Biochemist: The target is an ACT domain-containing protein from Actinomycetota: MPVQQLTVFLENQTGRLAEVTRILKEADINLKGFSTTEARDYGILRLIVSNTETARMKLKEAGFTTHIADAICIKVEDKPGELYKILELLAGEKINIDYIYVIADTRLVLSVSDIEKTESILKKNGAALC

The starting nanobody, numbered sequentially along its chain, is: DVQLVESGGGLVQAGGSLRVSCAASGRISDIVLTGWFRQAPGKEREFVAAIFVANDYSYYADSVKGRFTISRDSAKNTVYLQMNSLKPEDTAVYYCAAVAVSDSSNGNSEKITTYWGQGTQVTVSS

Co-folded model of the target and the binder:
């Protein structure tokens, strides 16, 4: 089953990232992992949290633009070559991966072009889904 | 998809003013921010200004601060760039760009796309 990713678009303004973390803290939401990407003129913060809908509502109330999307979560063994095997498999199946990031507990979050197909391929090949 | 159409370019003397417009159509609810870029002949495209839809926060390149103002009219789905105190070095093709977020066609995977207009020429004569 895919995980929910909460994306937050950040203005090029000091303190907005800190405000996001304060809102999560005040809502008692556990931050399981995140990734940041900077575009030239805005920031993208991607979050995996304990309560996605509550986080979305609180951030929207504070004036942030947010988006919830599904993403693939896999747990990989901490051994050389494990990520390569998975990426090679998905490349062979022509699955486009837009981005990957690491979250807590040796898990990876993947944004893919076809979630249902990707889950099927991963299950068939014995990958550990989160 | 999002379509962007710029208008309002033209010839203006140094020290003058001009307003360019960017009308958006299509999946406009997907737009999270809209901005202006410009490209002079033989130069790389450079950022000018941007505005967020959710809170109207706007920001500018240093070269235009205090002279240019970005604004939007949500009823018309249009973003404006008011350019004052124009200089010959402001001569460029001005492009509108919109950043949009949506789900992919085969699920809820996030897709962030930047859409571009065709550009409008601004020429500042001395």
């Amino acid at each position: 089953m895919p995980v929910q990713q909460l994306t937050v678009f950040l203005e090029n303004q000091t303190g907005r990232l800190a405000e996001v973390t304060r809102i999560l803290k005040e809502a008692d939401i556990n931050l399981k992992g995140f990734s940041t990407t900077e575009a030239r003129d805005y920031g993208i913060l991607r979050l995996i949290v304990s309560n996605t809908e509550t986080a979305r509502m609180k951030l929207k109330e504070a004036g942030f633009t947010t988006h919830i999307a599904d993403a693939i979560c896999i747990k990989v063994e901490d051994k050389p070559g494990e990520l390569y095997k998975i990426l090679e498999l998905l490349a062979g199946e022509k699955i486009n991966i837009d981005y990957i990031y690491v979250i807590a507990d040796t898990r990876l979050v993947l944004s893919v072009s076809d979630i249902e197909k990707t889950e099927s391929i991963l299950k068939k090949n014995g990958a550990a889904l989160c | 998809d999002v379509q962007l159409v710029e208008s309002g370019g033209g010839l203006v003397q140094a020290g003058g003013s001009l307003r360019v417009s960017c009308a958006a159509s299509g999946r406009i609810s997907d737009i999270v921010l809209t901005g202006w870029f410009r490209q002079a002949p033989g130069k790389e495209r450079e950022f000018v200004a941007a505005i967020f839809v959710a809170n109207d926060y706007s920001y500018y390149a240093d070269s235009v601060k205090g002279r240019f103002t970005i604004s939007r009219d949500s009823a018309k789905n249009t973003v404006y760039l008011q350019m004052n105190s124009l200089k010959p070095e402001d001569t460029a093709v001005y492009y509108c760009a919109a950043v949009a977020v949506s789900d992919s066609s085969n699920g809820n995977s996030e897709k962030i796309t930047t859409y571009w207009g065709q550009g409008t020429q601004v020429t500042v004569s001395s």

Structural biologist: Every structure and outcome here is a computed prediction, untested by experiment.

Biochemist: The binder's A54, in CDR2, touches target T65. Does A54L improve binding, or is it a liability?

Structural biologist: It greatly improves predicted binding and becomes the best design so far. Leucine reaches target K60, while binder F52 takes over T65. The longer side chain probably fills space alanine leaves empty, though neighbouring contacts shift too.

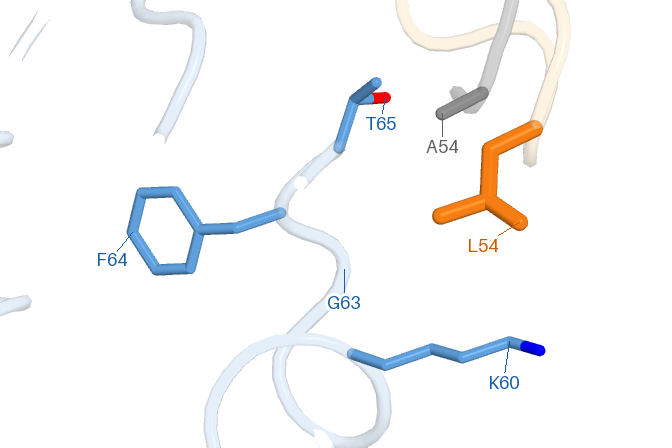
A54L beside target K60 and T65, with the old side chain gray, the new one orange and target residues blue. The close-ups each come from a single predicted structure, whose polar contacts are dashed; the description keeps to bonds found in a majority of the models.

Biochemist: F52 rests against target F9 and T65, and CDR3's I112 against target F9 and I44. Does the nanobody bind better with F52G/I112V?

Structural biologist: No, the prediction is far worse, with no reliable placement on the target. Both edits remove hydrophobic bulk around target F9, so either could be responsible.

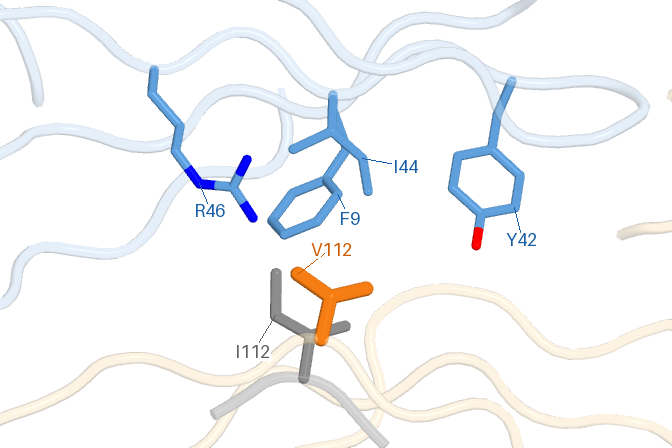
I112V near target F9 and I44.

Biochemist: CDR2's Y59 touches target E11 and D41, hydrogen-bonding to the latter's backbone. If we change it along with F52, as F52W/Y59I, should we expect improvement?

Structural biologist: No, expect a steep decline and an uncertain pose. Tryptophan may crowd target F9, and isoleucine lacks tyrosine's hydrogen-bonding hydroxyl.

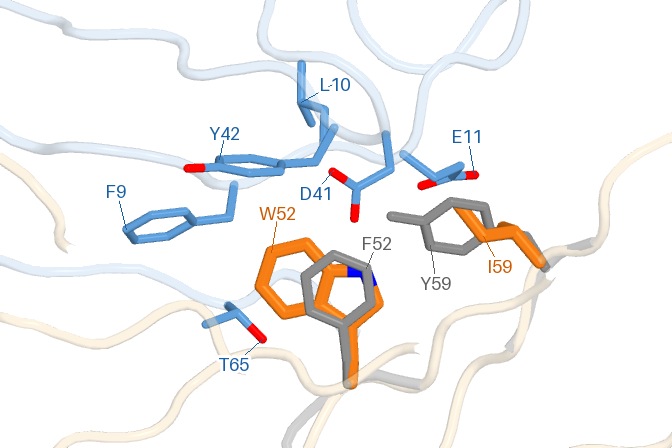
F52W/Y59I overlaid on the earlier pose, near target F9 and D41.

Biochemist: CDR2's V53 has no consistent target contact. What is the predicted consequence of V53L?

Structural biologist: Decline. Leucine finds no steady partner either, but neighbouring F52 moves from target T65 to E11, suggesting that the extra bulk disturbs the loop.

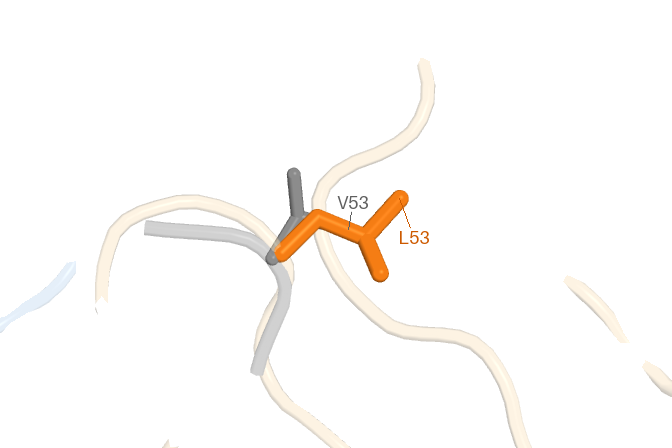
V53L, with no target residue nearby.

Biochemist: CDR3's E110 hydrogen-bonds to target T7 and H67 and forms a salt bridge with target R46. True or false: E110Y weakens binding.

Structural biologist: True, it is predicted to be much weaker, and the model cannot dock it convincingly. A bulky, neutral ring probably cannot replace a carboxylate paired with arginine.

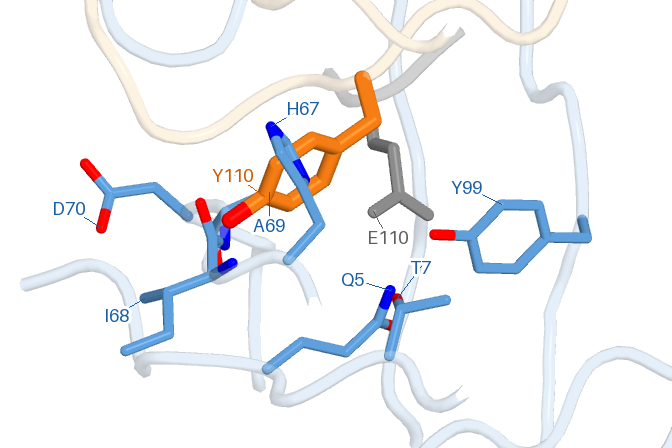
E110Y overlaid on the earlier pose, near target T7 and H67.

Biochemist: CDR3's S104 makes no lasting target contact. Would ordering S104L give me a better binder?

Structural biologist: No, a worse one is predicted. Leucine makes no lasting contact either, so the contacts don't explain the decline.

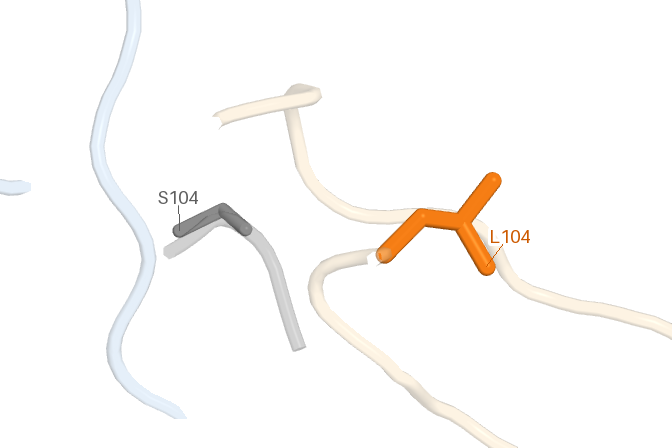
S104L, with the old binder overlaid on the new pose and no target residue nearby.

Biochemist: CDR2's Y57 hydrogen-bonds to target E11 and Q13, and CDR3's S109 to the backbone of target V112. Is Y57W/S109T an improvement or a liability?

Structural biologist: A severe predicted liability, leaving the pose unresolved. Tryptophan loses the hydroxyl, while threonine's methyl may crowd a close backbone pairing. Their effects can't be separated.

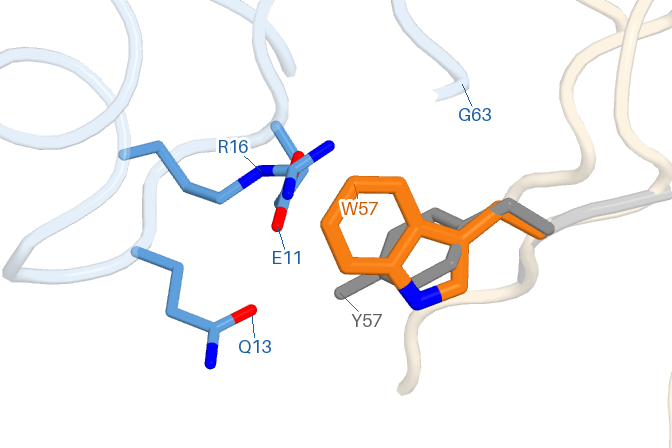
Y57W overlaid on the earlier pose, near target E11 and Q13.

Biochemist: CDR3's G107 shares a backbone hydrogen bond with target I115. Is binding better with G107Y?

Structural biologist: No, it is predicted to be about the same, so glycine stays. Tyrosine lies against target S113, perhaps making up for the lost bond.

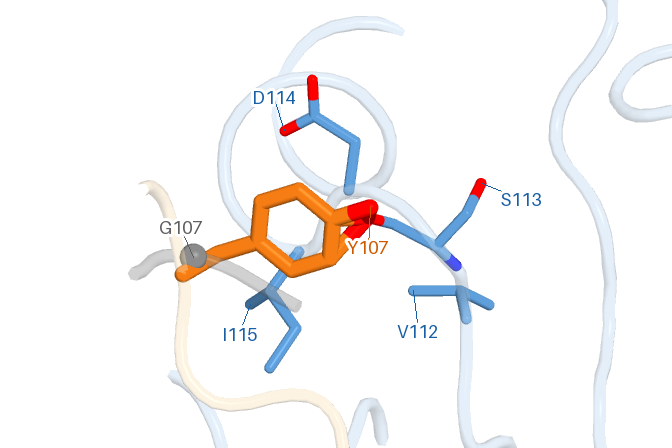
G107Y near target S113 and I115.

Biochemist: CDR1's L33 leans on target Y42, and binder I112 on target F9 and I44. Should we expect a gain from L33F/I112R?

Structural biologist: No, expect a large decline, with no dependable pose. Arginine would put charge into a hydrophobic patch near target R46, a plausible cause, though phenylalanine could also fit poorly.

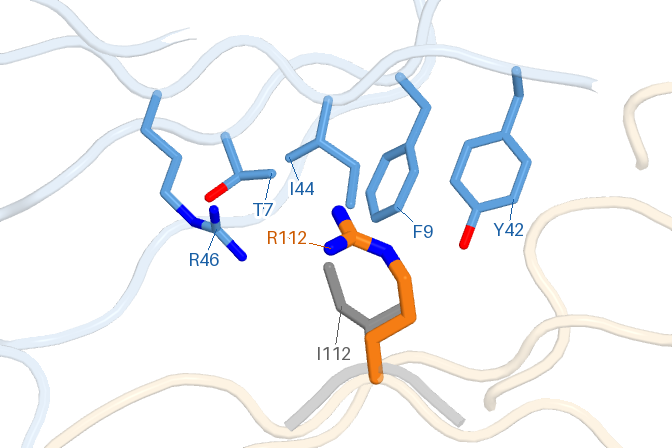
I112R overlaid on the earlier pose, near target F9, I44 and R46.

Biochemist: In CDR3, D103 only grazes target H67, and N108 brushes target V112 through I115. A verdict on the predicted effect of D103G/N108R?

Structural biologist: Improvement. This is now the best design so far. R108 forms a salt bridge with target D98 and touches target S113, while G103 remains peripheral. Adding positive charge and removing negative charge may both suit this acidic region.

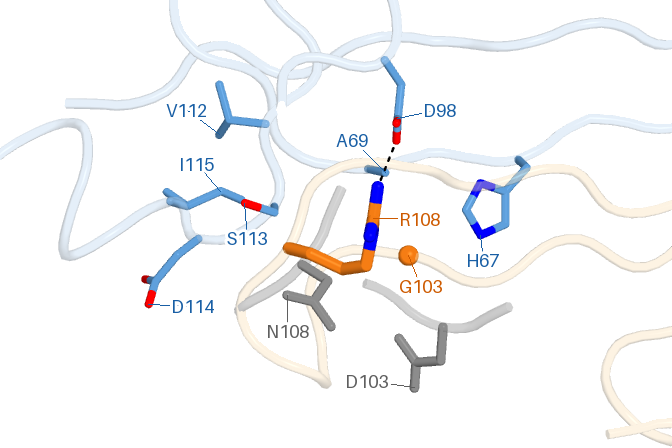
D103G/N108R near target H67, D98 and S113.

Biochemist: CDR3's V101 sits against target F9 and H67, and G107 retains its backbone bond to target I115. True or false: V101L/G107S weakens binding.

Structural biologist: True, in the prediction. L101 loses target F9, S107 loses the backbone bond, and binder R108 leaves target D98. Either edit might have shifted the loop.

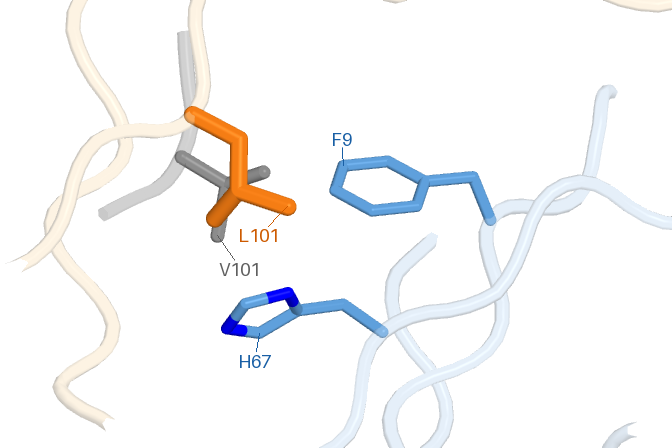
V101L near target F9 and H67.

Biochemist: F52 still touches target F9 and T65, and binder S104 now hydrogen-bonds to target D70's backbone. Would ordering F52L/S104R get me a better binder?

Structural biologist: No, the model expects a much worse one and cannot settle its position. Leucine gives up the aromatic ring, and arginine may not fit where serine does.

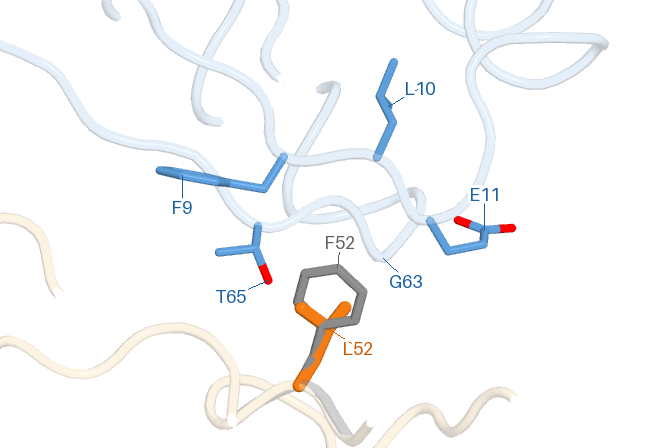
F52L overlaid on the earlier pose, near target F9 and T65.

Biochemist: L33 contacts target Y42, while G103 skims target H67 and A69. Does L33R/G103N help or hurt?

Structural biologist: It helps predicted binding and becomes the best design so far. R33 keeps target Y42 and adds a salt bridge to target D41, while N103 hydrogen-bonds to target H67. Either new polar pairing could account for the gain.

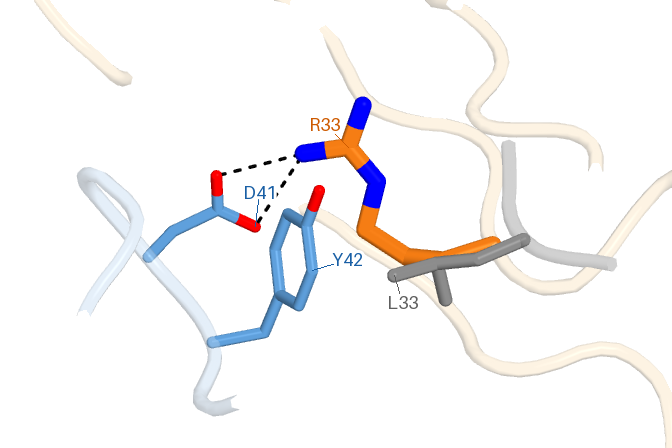
L33R beside target D41 and Y42.

Biochemist: E110 now bonds with target T7, Y99 and R46, while I112 still meets target F9 and I44. Is binding better with E110Q/I112V?

Structural biologist: No, it is predicted to be far worse, without a trustworthy pose. Both edits look conservative, but glutamine removes the charge facing target R46, and valine shortens a hydrophobic contact.

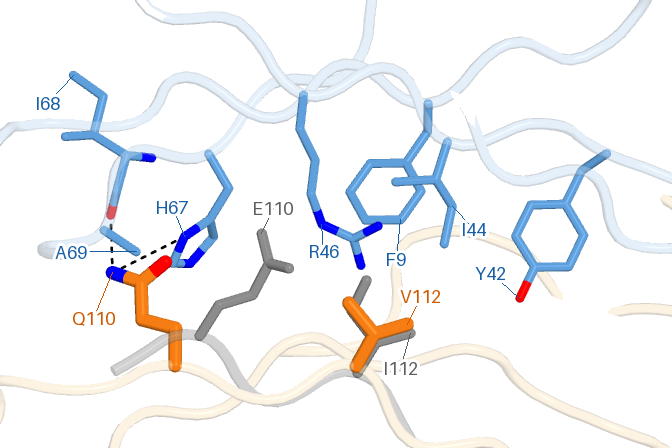
E110Q/I112V near target F9, I44 and R46.

Biochemist: CDR3's V99 nestles against target Y42. If we introduce V99F, should we expect improvement?

Structural biologist: No, expect a sharp decline. Phenylalanine holds no steady contact, and binder F52 also loses target Y42. The ring is probably too large for this spot.

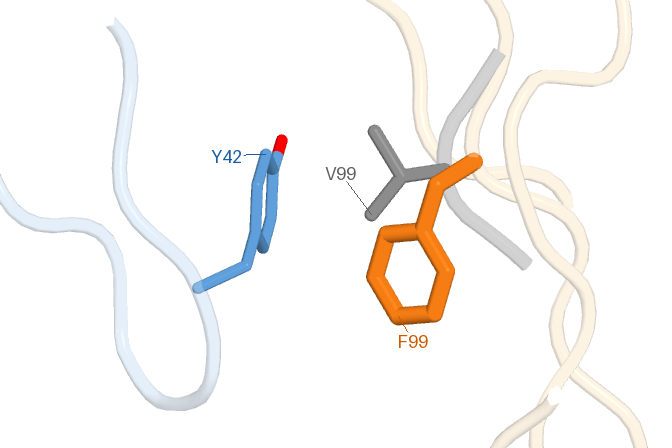
V99F near target Y42.

Biochemist: Y57 lies along target E11 and Q13, and N103 hydrogen-bonds to target H67. What is predicted for Y57N/N103T?

Structural biologist: Decline. N57 hardly reaches target E11, and T103 touches target H67 without the hydrogen bond. Both losses may contribute.

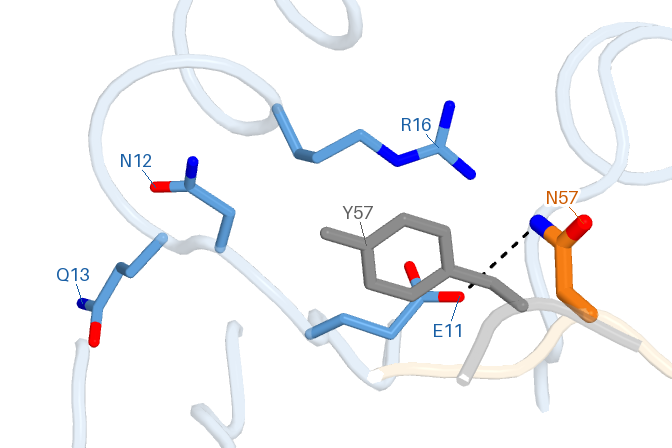
Y57N near target E11 and Q13.

Biochemist: L54 now touches target G63 and F64, while CDR3's S105 has no regular partner. True or false: L54K/S105P weakens binding.

Structural biologist: False; predicted binding barely shifts, and the edits aren't kept. K54 meets target T65, and P105 finds no steady contact. Lysine's long aliphatic stem may stand in for leucine.

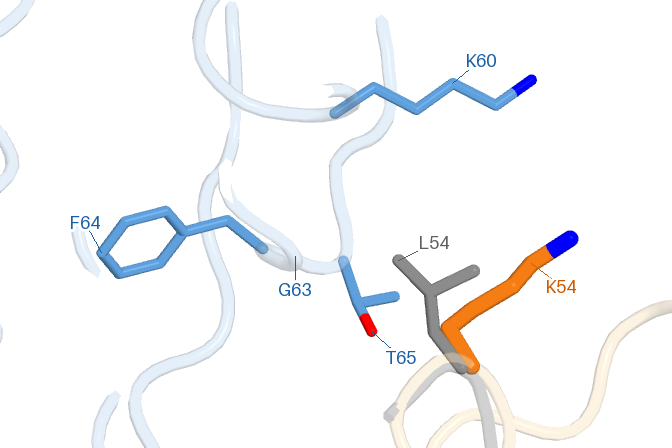
L54K near target G63, F64 and T65.

Biochemist: Y59 touches target N12 and hydrogen-bonds to target D41, and E110 retains target T7, Y99 and R46. Would ordering Y59R/E110V give me a better binder?

Structural biologist: No, a far worse one is predicted, with no clear docking position. Valine cannot make glutamate's polar bonds, and arginine may not reproduce tyrosine's fit.

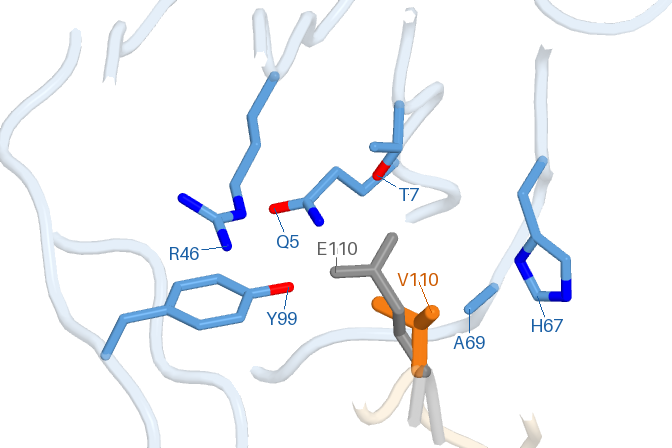
E110V near target T7, R46 and Y99.

Biochemist: Which design comes out best?

Structural biologist: The one carrying L33R/A54L/D103N/N108R, with a confidently modelled interface and far better predicted binding than the start: DVQLVESGGGLVQAGGSLRVSCAASGRISDIVRTGWFRQAPGKEREFVAAIFVLNDYSYYADSVKGRFTISRDSAKNTVYLQMNSLKPEDTAVYYCAAVAVSNSSNGRSEKITTYWGQGTQVTVSS

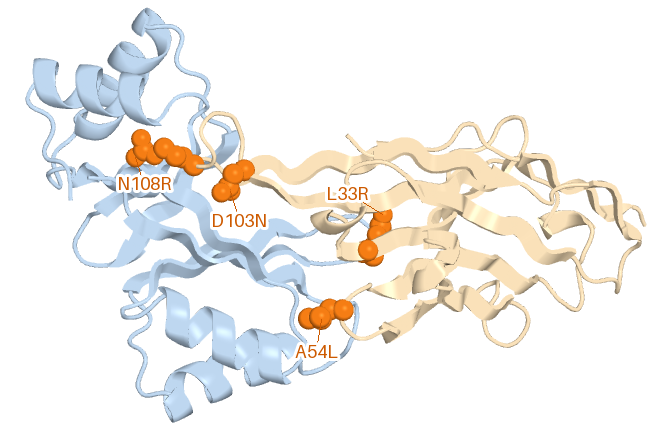
The final complex, with the target pale blue, the binder pale orange and changed side chains as orange spheres.

Biochemist: What does this target want from a binder?

Structural biologist: The predictions favor a snug hydrophobic centre, with binder V32, F52, V101 and I112 around target F9, and a small V99 against target Y42. Position 54 appears to prefer a longer side chain than alanine.

Around that centre, they favor matched charges: binder E110 with target R46, R33 with target D41, and R108 with acidic neighbours, target D70 and E116 in the final model. They also favor tyrosines at 57 and 59, along target E11 and D41, and hydrogen bonds from N103 to target H67 and S109 to target V112's backbone.

They argue against losing the acid at 110, putting a ring at 99, or substituting leucine at 53 or 104. Replacing F52, Y57, Y59 or I112 also looks risky, although those positions change only in paired edits, so their individual importance remains an inference.